# Designing a minibinder for an Amycolatopsis NUDIX domain-containing protein

How can a small helical protein grip a surface that mixes nonpolar side chains, charges and exposed backbone? It must cover the greasy parts closely while finding partners for the polar groups it takes away from water. That is the problem facing a 91-residue minibinder at this site on a NUDIX domain-containing protein from Amycolatopsis.

Target sequence: MPDEWFVAADGRRRWGRYGAAGILAATRPPRRVLLVRRAGWVHGGRGQWSIPGGALLAGETAIEAAAREFAEEMGSLPAWHPLDRYVDDVVPGEWSYTTILAECADQPDYSATLSDEHDEHVWAPVDEARRMDLFAPFARVLPRLLATLDVRSGR

Starting binder sequence: MSERAREGAEARAELRAIARRRGLDPEGDLFLVALVELAKIRDRPREEGRMSPRAAEAFEETIEASYVSPDAFLEGFAAFRRLVEEEAARR

Backbone model:
């Protein structure tokens, strides 16, 4: 069973027994980041901005899951390569969310291929991304993610 | 050029050819094509119950190399593929 809900040690329902992963896709400097707005029917964070992502399948690495979920939700993968990753160990030893920090060579327009899980996308300048109505779990980690992008840029 | 670098370059050429056959960009989509191909190489012995601990470690090292550079990733890819092929040949 690749996707299941379960109750973790912290007493909360968690999607996917093996954790979850997503991609923060960023252009070369000056950085823009790909954000997607959660559709009105999704569980949690309706109408708020986040990144494409989803639950890991059994035996999948985080980068594999992030790439697969990106393709499913956006319709295609951009020309990208990984820069770094950030592991949010939400329930230590039991459940984590991994964000792949990726650099993209282009900024595809996903308007025609965006899945119904999201109703909009944008390639937002980093400063504007900080001020958007962000899904709370993503908002919490975004400062660390952007700091990592700055380090990879400032060279 | 070291043997490791040469094998990485050979893997790159093969992966570019795969990308072209699939109608993908041989430069821009190279990492994604390589990631899919790497998983296929891993999945065969794993599904057959023949994935050695050494091969599993080599796969993990290849994934970690992707965060270092494209060249490091491709070198790891080639080394992992060779290891899996060598272990399959012993059967």
């Amino acid at each position: 069973m690749p996707d299941e809900w379960f109750v973790a040690a912290d007493g909360r329902r968690r999607w996917g027994r093996y954790g979850a992963a997503g991609i923060l896709a960023a252009t070369r400097p000056p950085r823009r980041v790909l954000l997607v707005r959660r559709a009105g029917w999704v569980h949690g964070g309706r109408g708020q901005w986040s990144i494409p992502g989803g639950a890991l399948l059994a035996g999948e690495t985080a980068i594999e899951a992030a790439a697969r979920e990106f393709a499913e939700e956006m319709g295609s993968l951009p020309a990208w390569h990984p820069l770094d990753r950030y592991v949010d160990d939400v329930v230590p030893g039991e459940w984590s969310y991994t964000t792949i920090l990726a650099e993209c060579a282009d900024q595809p327009d996903y308007s025609a291929t965006l899945s119904d899980e999201h109703d909009e996308h944008v390639w937002a300048p980093v400063d504007e991304a900080r001020r958007m109505d962000l899904f709370a779990p993503f908002a919490r980690v975004l400062p660390r993610l952007l700091a990592t992008l700055d380090v990879r840029s400032g060279r | 050029m070291s043997e490791r670098a040469r094998e990485g370059a050979e893997a790159r050429a093969e992966l570019r050819a795969i990308a072209r056959r699939r109608g993908l960009d041989p430069e821009g989509d190279l990492f994604l094509v390589a990631l899919v191909e790497l998983a296929k190489i891993r999945d065969r012995p794993r599904e057959e119950g023949r994935m050695s601990p050494r091969a599993a470690e080599a796969f993990e090292e290849t994934i970690e190399a992707s965060y270092v550079s494209p060249d490091a990733f491709l070198e790891g890819f080639a080394a992992f593929r060779r290891l899996v092929e060598e272990e399959a040949a012993r059967r």

All structures and outcomes here come from computer prediction, with no experimental check. Each variant is built on and compared with the parent sequence, meaning the best design so far. All mutations are in the binder.

1. What does L32T do in the binder's second helix? It brings a large predicted loss. Leu32 rests against target Leu77 and Trp80, whereas the threonine variant has no reliable placement. A shorter, more polar side chain may cover this patch too poorly, at least in the starting sequence.

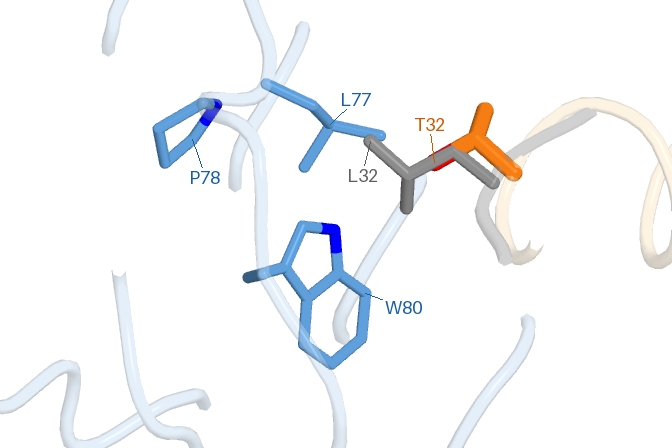
L32T beside target Leu77, Pro78 and Trp80, with the old side chain gray, the new one orange and target residues blue. Only one of the repeated predictions is pictured each time, with dashes for its possible hydrogen bonds; the text goes by what most predictions agree on, which may be fewer bonds.

2. How does G28S/S66E fare? The modelled interface deteriorates sharply, leaving the binding position uncertain. Gly28, in a binder loop, only grazes target Ala79 and Trp80, as Ser66 in the third helix does target Ile63 and Pro82. Both mutations add bulk near nonpolar surface, and either could be responsible.

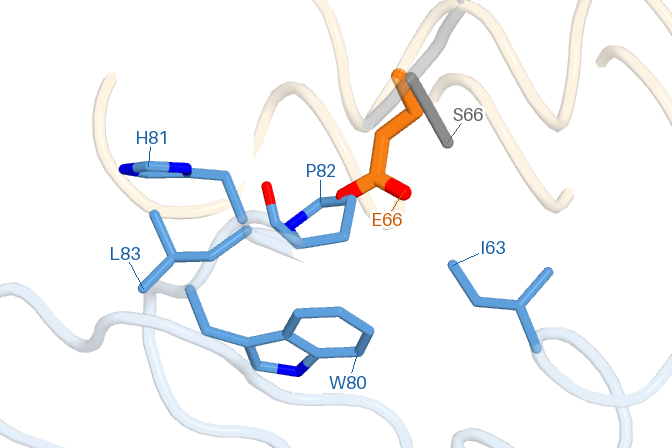
S66E overlaid on the parent pose, near target Ile63, His81 and Pro82.

3. What follows from Y67E in the third helix? The predicted loss is large, with no dependable docking. The tyrosine lies across target Pro82, Asp84 and Arg85. Glutamate might pair with the arginine, but it gives up the broad ring and could repel the aspartate.

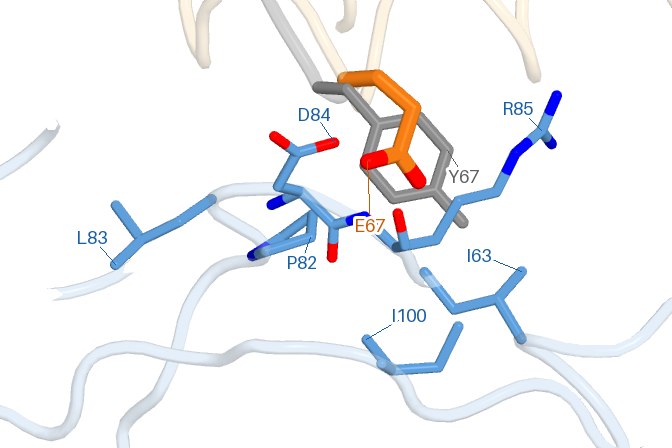
Y67E overlaid on the parent pose, near target Pro82, Asp84 and Arg85.

4. What about S66R alone? A large predicted loss results, and the binder finds no clear position. Serine's light contact with target Ile63 and Pro82 suggests a nonpolar spot, probably ill suited to a long, charged arginine.

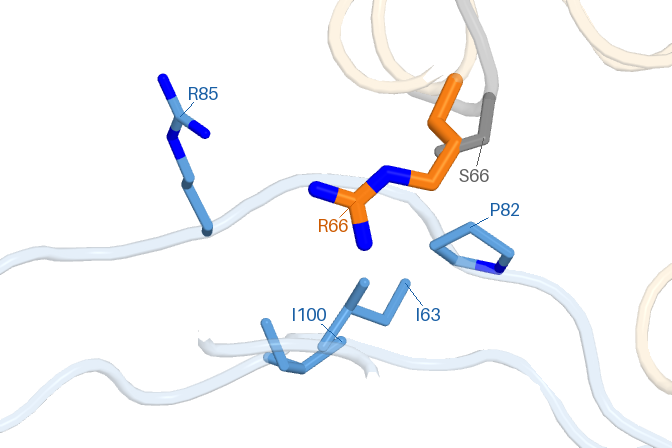
S66R overlaid on the parent pose, near target Ile63, Pro82 and Arg85.

5. How does the second helix respond to L35M? The modelled interface deteriorates greatly, and the arrangement becomes uncertain. Leu35 sits against target Ile63. Methionine is also hydrophobic but is unbranched and more flexible, so leucine's particular shape may matter.

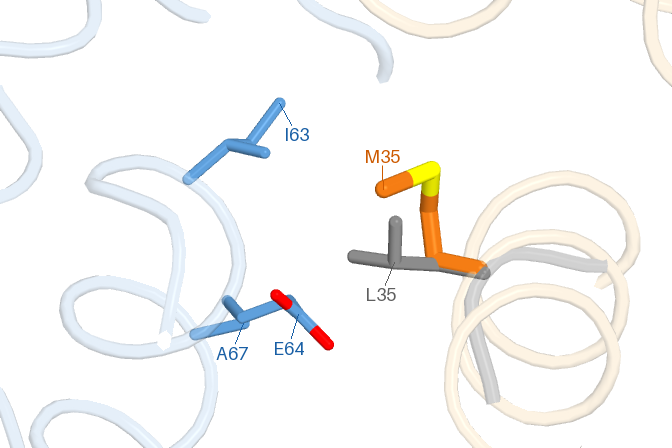
L35M overlaid on the parent pose, near target Ile63, Glu64 and Ala67.

6. What is the effect of E64F in the third helix? It gives a large predicted loss and no trustworthy complex. Binder Glu64 forms a salt bridge with target Arg85. A phenyl ring cannot supply that opposite charge, which plausibly explains the result.

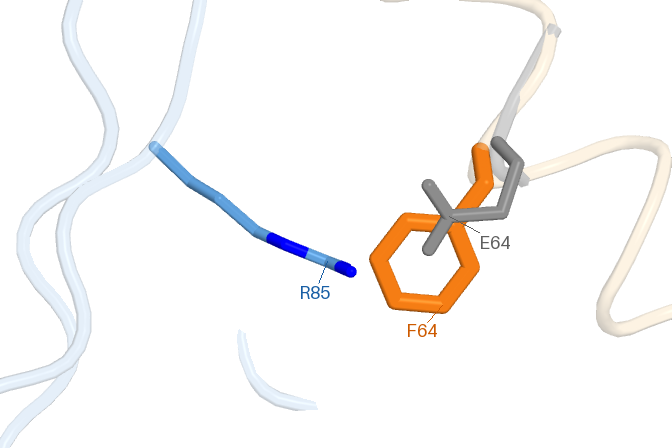
E64F overlaid on the parent pose, near target Arg85.

7. Where does S66A lead? It yields a large predicted gain. Serine brushes target Ile63 and Pro82, while alanine brushes His81 and Pro82, and binder Leu35 gains contact with target Glu64. These shifts are modest, but alanine favors helices and spares a hydroxyl from burial, which may help the binder settle. S66A joins the parent sequence.

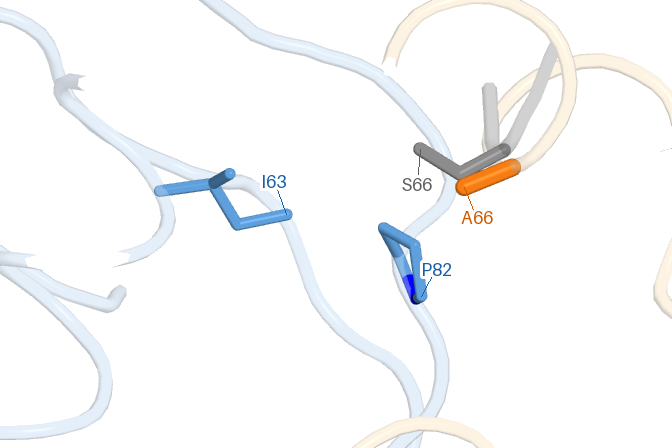
S66A beside target Ile63 and Pro82.

8. What happens with P70I in the fourth helix? The modelled interface deteriorates markedly. Proline leans on target His81, but isoleucine makes no lasting target contact. Binder Arg46 also loses its packing and backbone hydrogen bond with target Gly59. Proline's rigid ring may help set the local geometry.

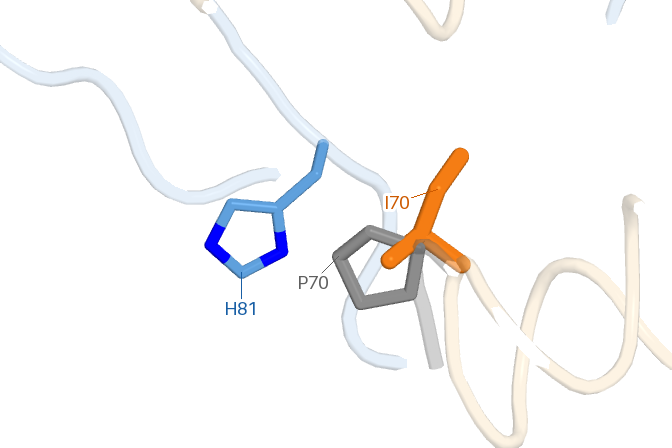
P70I beside target His81.

9. How does D29Q/L35A compare? The predicted loss is large. Asp29, in a binder loop, touches and hydrogen-bonds to target His81, while Leu35 meets target Ile63 and Glu64. Neither replacement keeps a stable contact, and binder Arg46 stops packing against target Gly59. Polar and nonpolar contacts go together, so their costs cannot be separated.

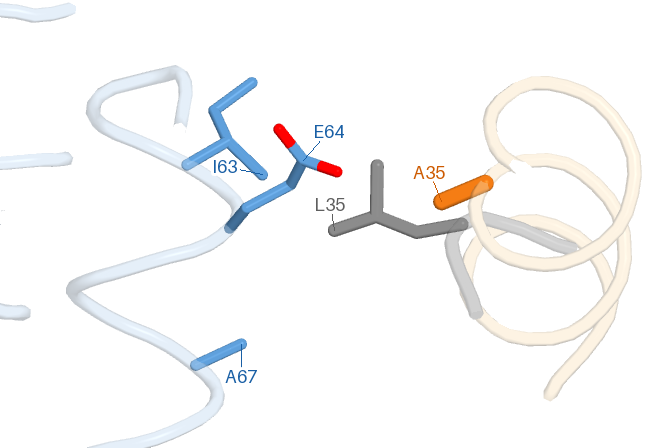
L35A beside target Ile63, Glu64 and Ala67.

10. What comes of D29N/A66G? A large predicted loss follows, without a reliable binding position. Asparagine removes the charge from the binder's hydrogen-bond partner for target His81. Glycine removes the methyl group near target His81 and Pro82 and tends to loosen helices. Either could contribute.

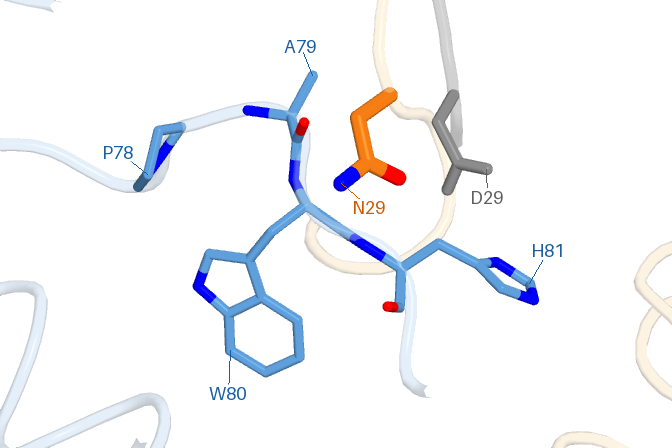
D29N overlaid on the parent pose, near target Ala79, Trp80 and His81.

11. What does L32W/Y67K produce? The modelled interface deteriorates severely, and docking is uncertain. Tryptophan may crowd the space where Leu32 now meets target Leu77, Pro78 and Trp80. Lysine replaces the ring over target Pro82, Asp84 and Arg85 with a charge that could repel the arginine. Neither effect is isolated.

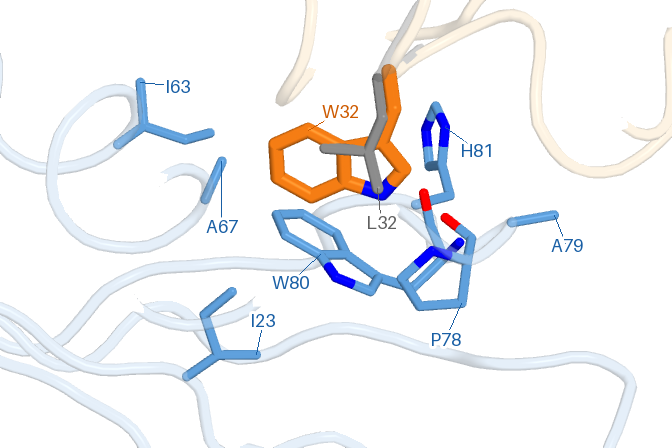
L32W overlaid on the parent pose, near target Ile63, Pro78 and Trp80.

12. How does R42E/Y67A turn out? It is a large predicted loss, with no convincing placement. Arg42, in the binder's second helix, forms a salt bridge with target Glu64, so the mutation sets like charges together. Alanine also strips away the tyrosine's cover of target Pro82, Asp84 and Arg85. Both are plausible causes.

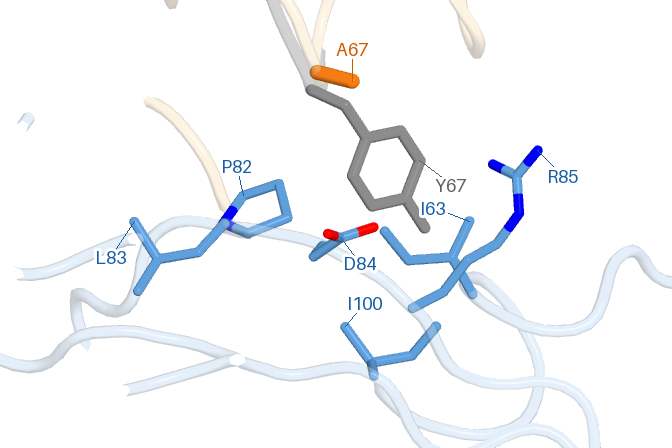
Y67A overlaid on the parent pose, near target Pro82, Asp84 and Arg85.

13. What about E60D/E64L, both in the third helix? The modelled interface deteriorates heavily, and no dependable complex emerges. Binder Glu60 only skims target Thr61, whereas binder Glu64 pairs with target Arg85. Losing that salt bridge would fit the E64F result, although shortening residue 60 may also matter.

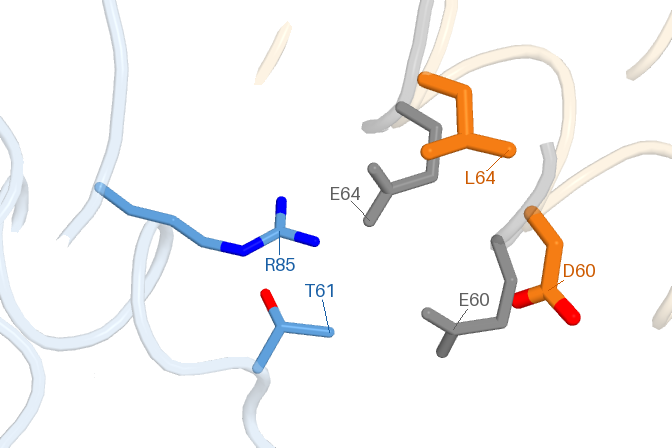
E60D/E64L overlaid on the parent pose, near target Thr61 and Arg85.

14. How does L32T/E57R perform? The modelled interface improves. Leucine packs against target Leu77, Pro78 and Trp80; threonine keeps the Leu77 contact and hydrogen-bonds to Trp80. Binder residue 57, in the third helix, has no persistent target contact before or after, and Arg46 lets go of target Gly59. Since L32T alone loses in the starting sequence, its effect apparently depends on context, here Ala66, Arg57 or both. Both mutations enter the parent sequence, with the credit unresolved.

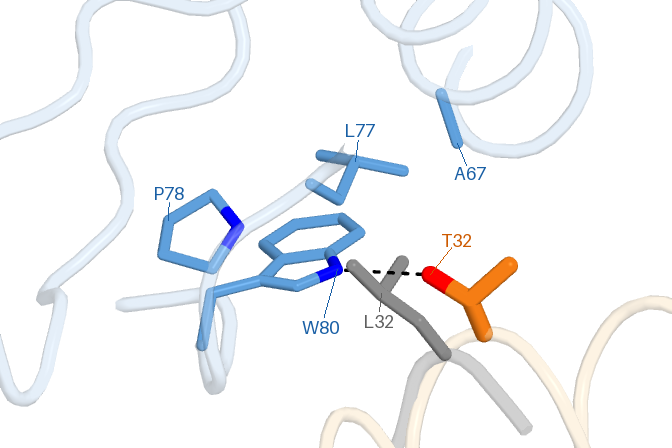
L32T beside target Leu77, Pro78 and Trp80.

15. What does R16Q do in the first helix? It gives a predicted gain. Neither side chain stays in touch with the target, yet binder Phe31 gains contact with target His81, and Arg46 recovers its packing and hydrogen bond with target Gly59. The effect seems indirect, perhaps through the binder's fold or charge. R16Q is carried forward.

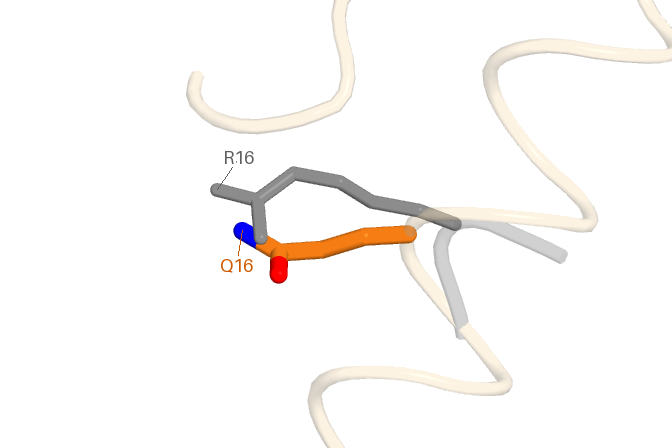
R16Q, with no target residue close enough to be drawn.

16. What is the outcome of A66L? The predicted loss is large. Ala66 by now makes a backbone hydrogen bond with target His81; leucine instead packs against target Ile63 and Pro82. Binder Phe31 loses target Ile63 and Trp80, while Leu35 trades target Glu64 for Trp80. The larger side chain seems to win its own contacts by displacing its neighbors.

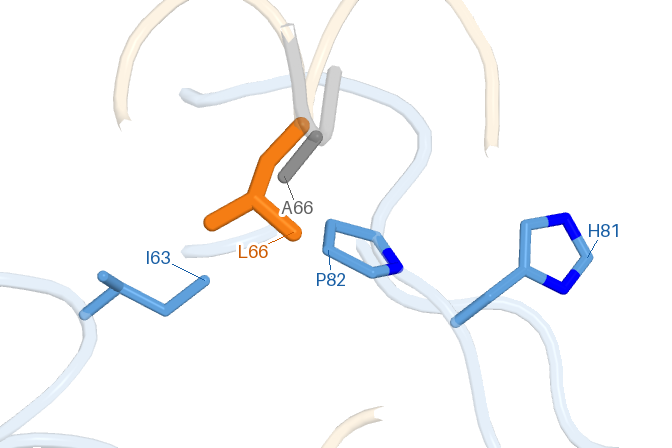
A66L beside target Ile63, His81 and Pro82.

17. Where does L35I/R42Q leave the design? The modelled interface deteriorates steeply, with the binder's position unresolved. Isoleucine moves the branch point of the side chain that meets target Ile63 and Glu64, and glutamine cannot keep Arg42's salt bridge to target Glu64. Either or both may be responsible.

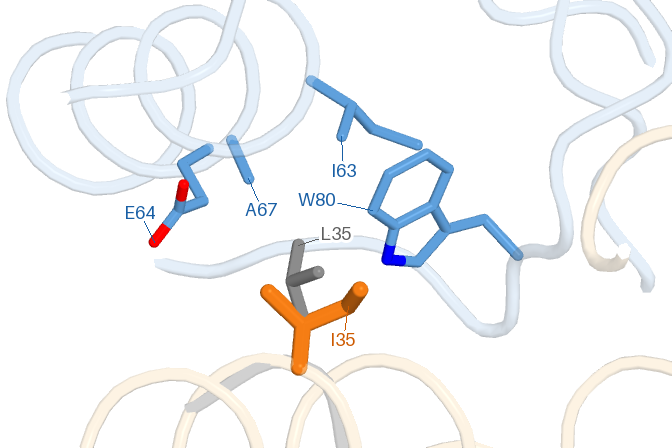
L35I overlaid on the parent pose, near target Ile63, Glu64 and Ala67.

18. What results from L35I/E64N? There is a predicted loss, though a less drastic one. Ile35 keeps target Ile63 but loses target Glu64, and Asn64 offers target Arg85 a hydrogen bond in place of a salt bridge. Binder Ile63 shifts from target Ile63 to Thr61, Ala66 loses its bond to target His81, and Tyr67 gains a backbone hydrogen bond with target Arg152. Keeping polar links to both target Glu64 and Arg85 may limit the damage.

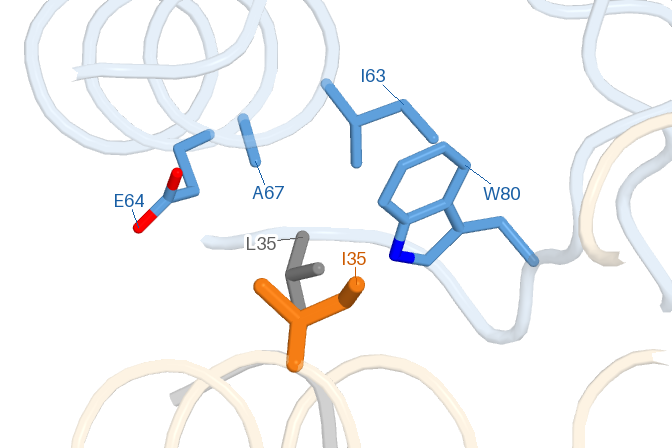
L35I beside target Ile63, Glu64, Ala67 and Trp80.

The best design overall is variant 15, which carries R16Q/L32T/E57R/S66A. It shows a large predicted gain over the start, and its interface is modelled with confidence.

Final binder sequence: MSERAREGAEARAELQAIARRRGLDPEGDLFTVALVELAKIRDRPREEGRMSPRAARAFEETIEAAYVSPDAFLEGFAAFRRLVEEEAARR

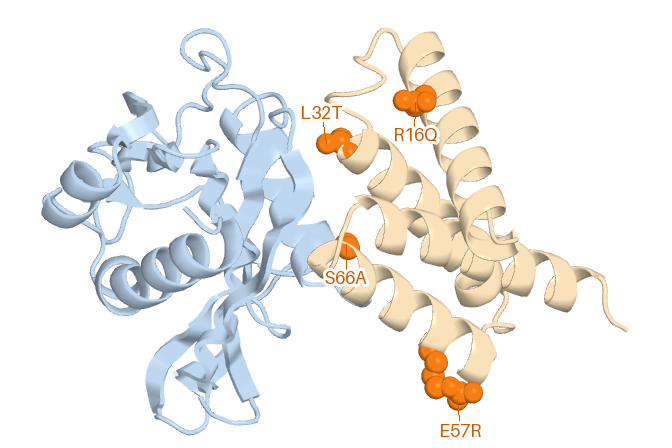
The final complex, with the target pale blue, the binder pale orange and side chains that differ from the start as orange spheres.

What does this target want from a binder? The predictions favor closely fitted nonpolar side chains around target Ile63, Trp80, His81 and Pro82. Binder Phe31 touches all four, while Leu35 and Ile63 meet target Ile63, Phe59 meets target Thr61, and Pro70 rests on target His81. Binder Tyr67 spreads its ring across target Ile63, Pro82, Asp84, Arg85 and Ile100. Binder position 66 does best with a small, helix-friendly alanine, whose backbone bonds to target His81.

Around this core, the predictions favor complementary polar groups: binder Arg42 against target Glu64, binder Glu64 against target Arg85, and binder Arg46 at the backbone of target Gly59. Binder Thr32 can touch target Leu77 and hydrogen-bond to Trp80, but it is favored only alongside other mutations. Positions away from the interface also deserve attention, as binder Gln16 shows.

The predictions argue against bulk or charge at binder position 66, reshaping Leu35, replacing Tyr67 or Pro70, and removing either salt bridge. Some of that evidence comes only from paired mutations, notably for Arg42, and Phe31, Arg46, Phe59 and binder Ile63 are supported by their modelled contacts alone.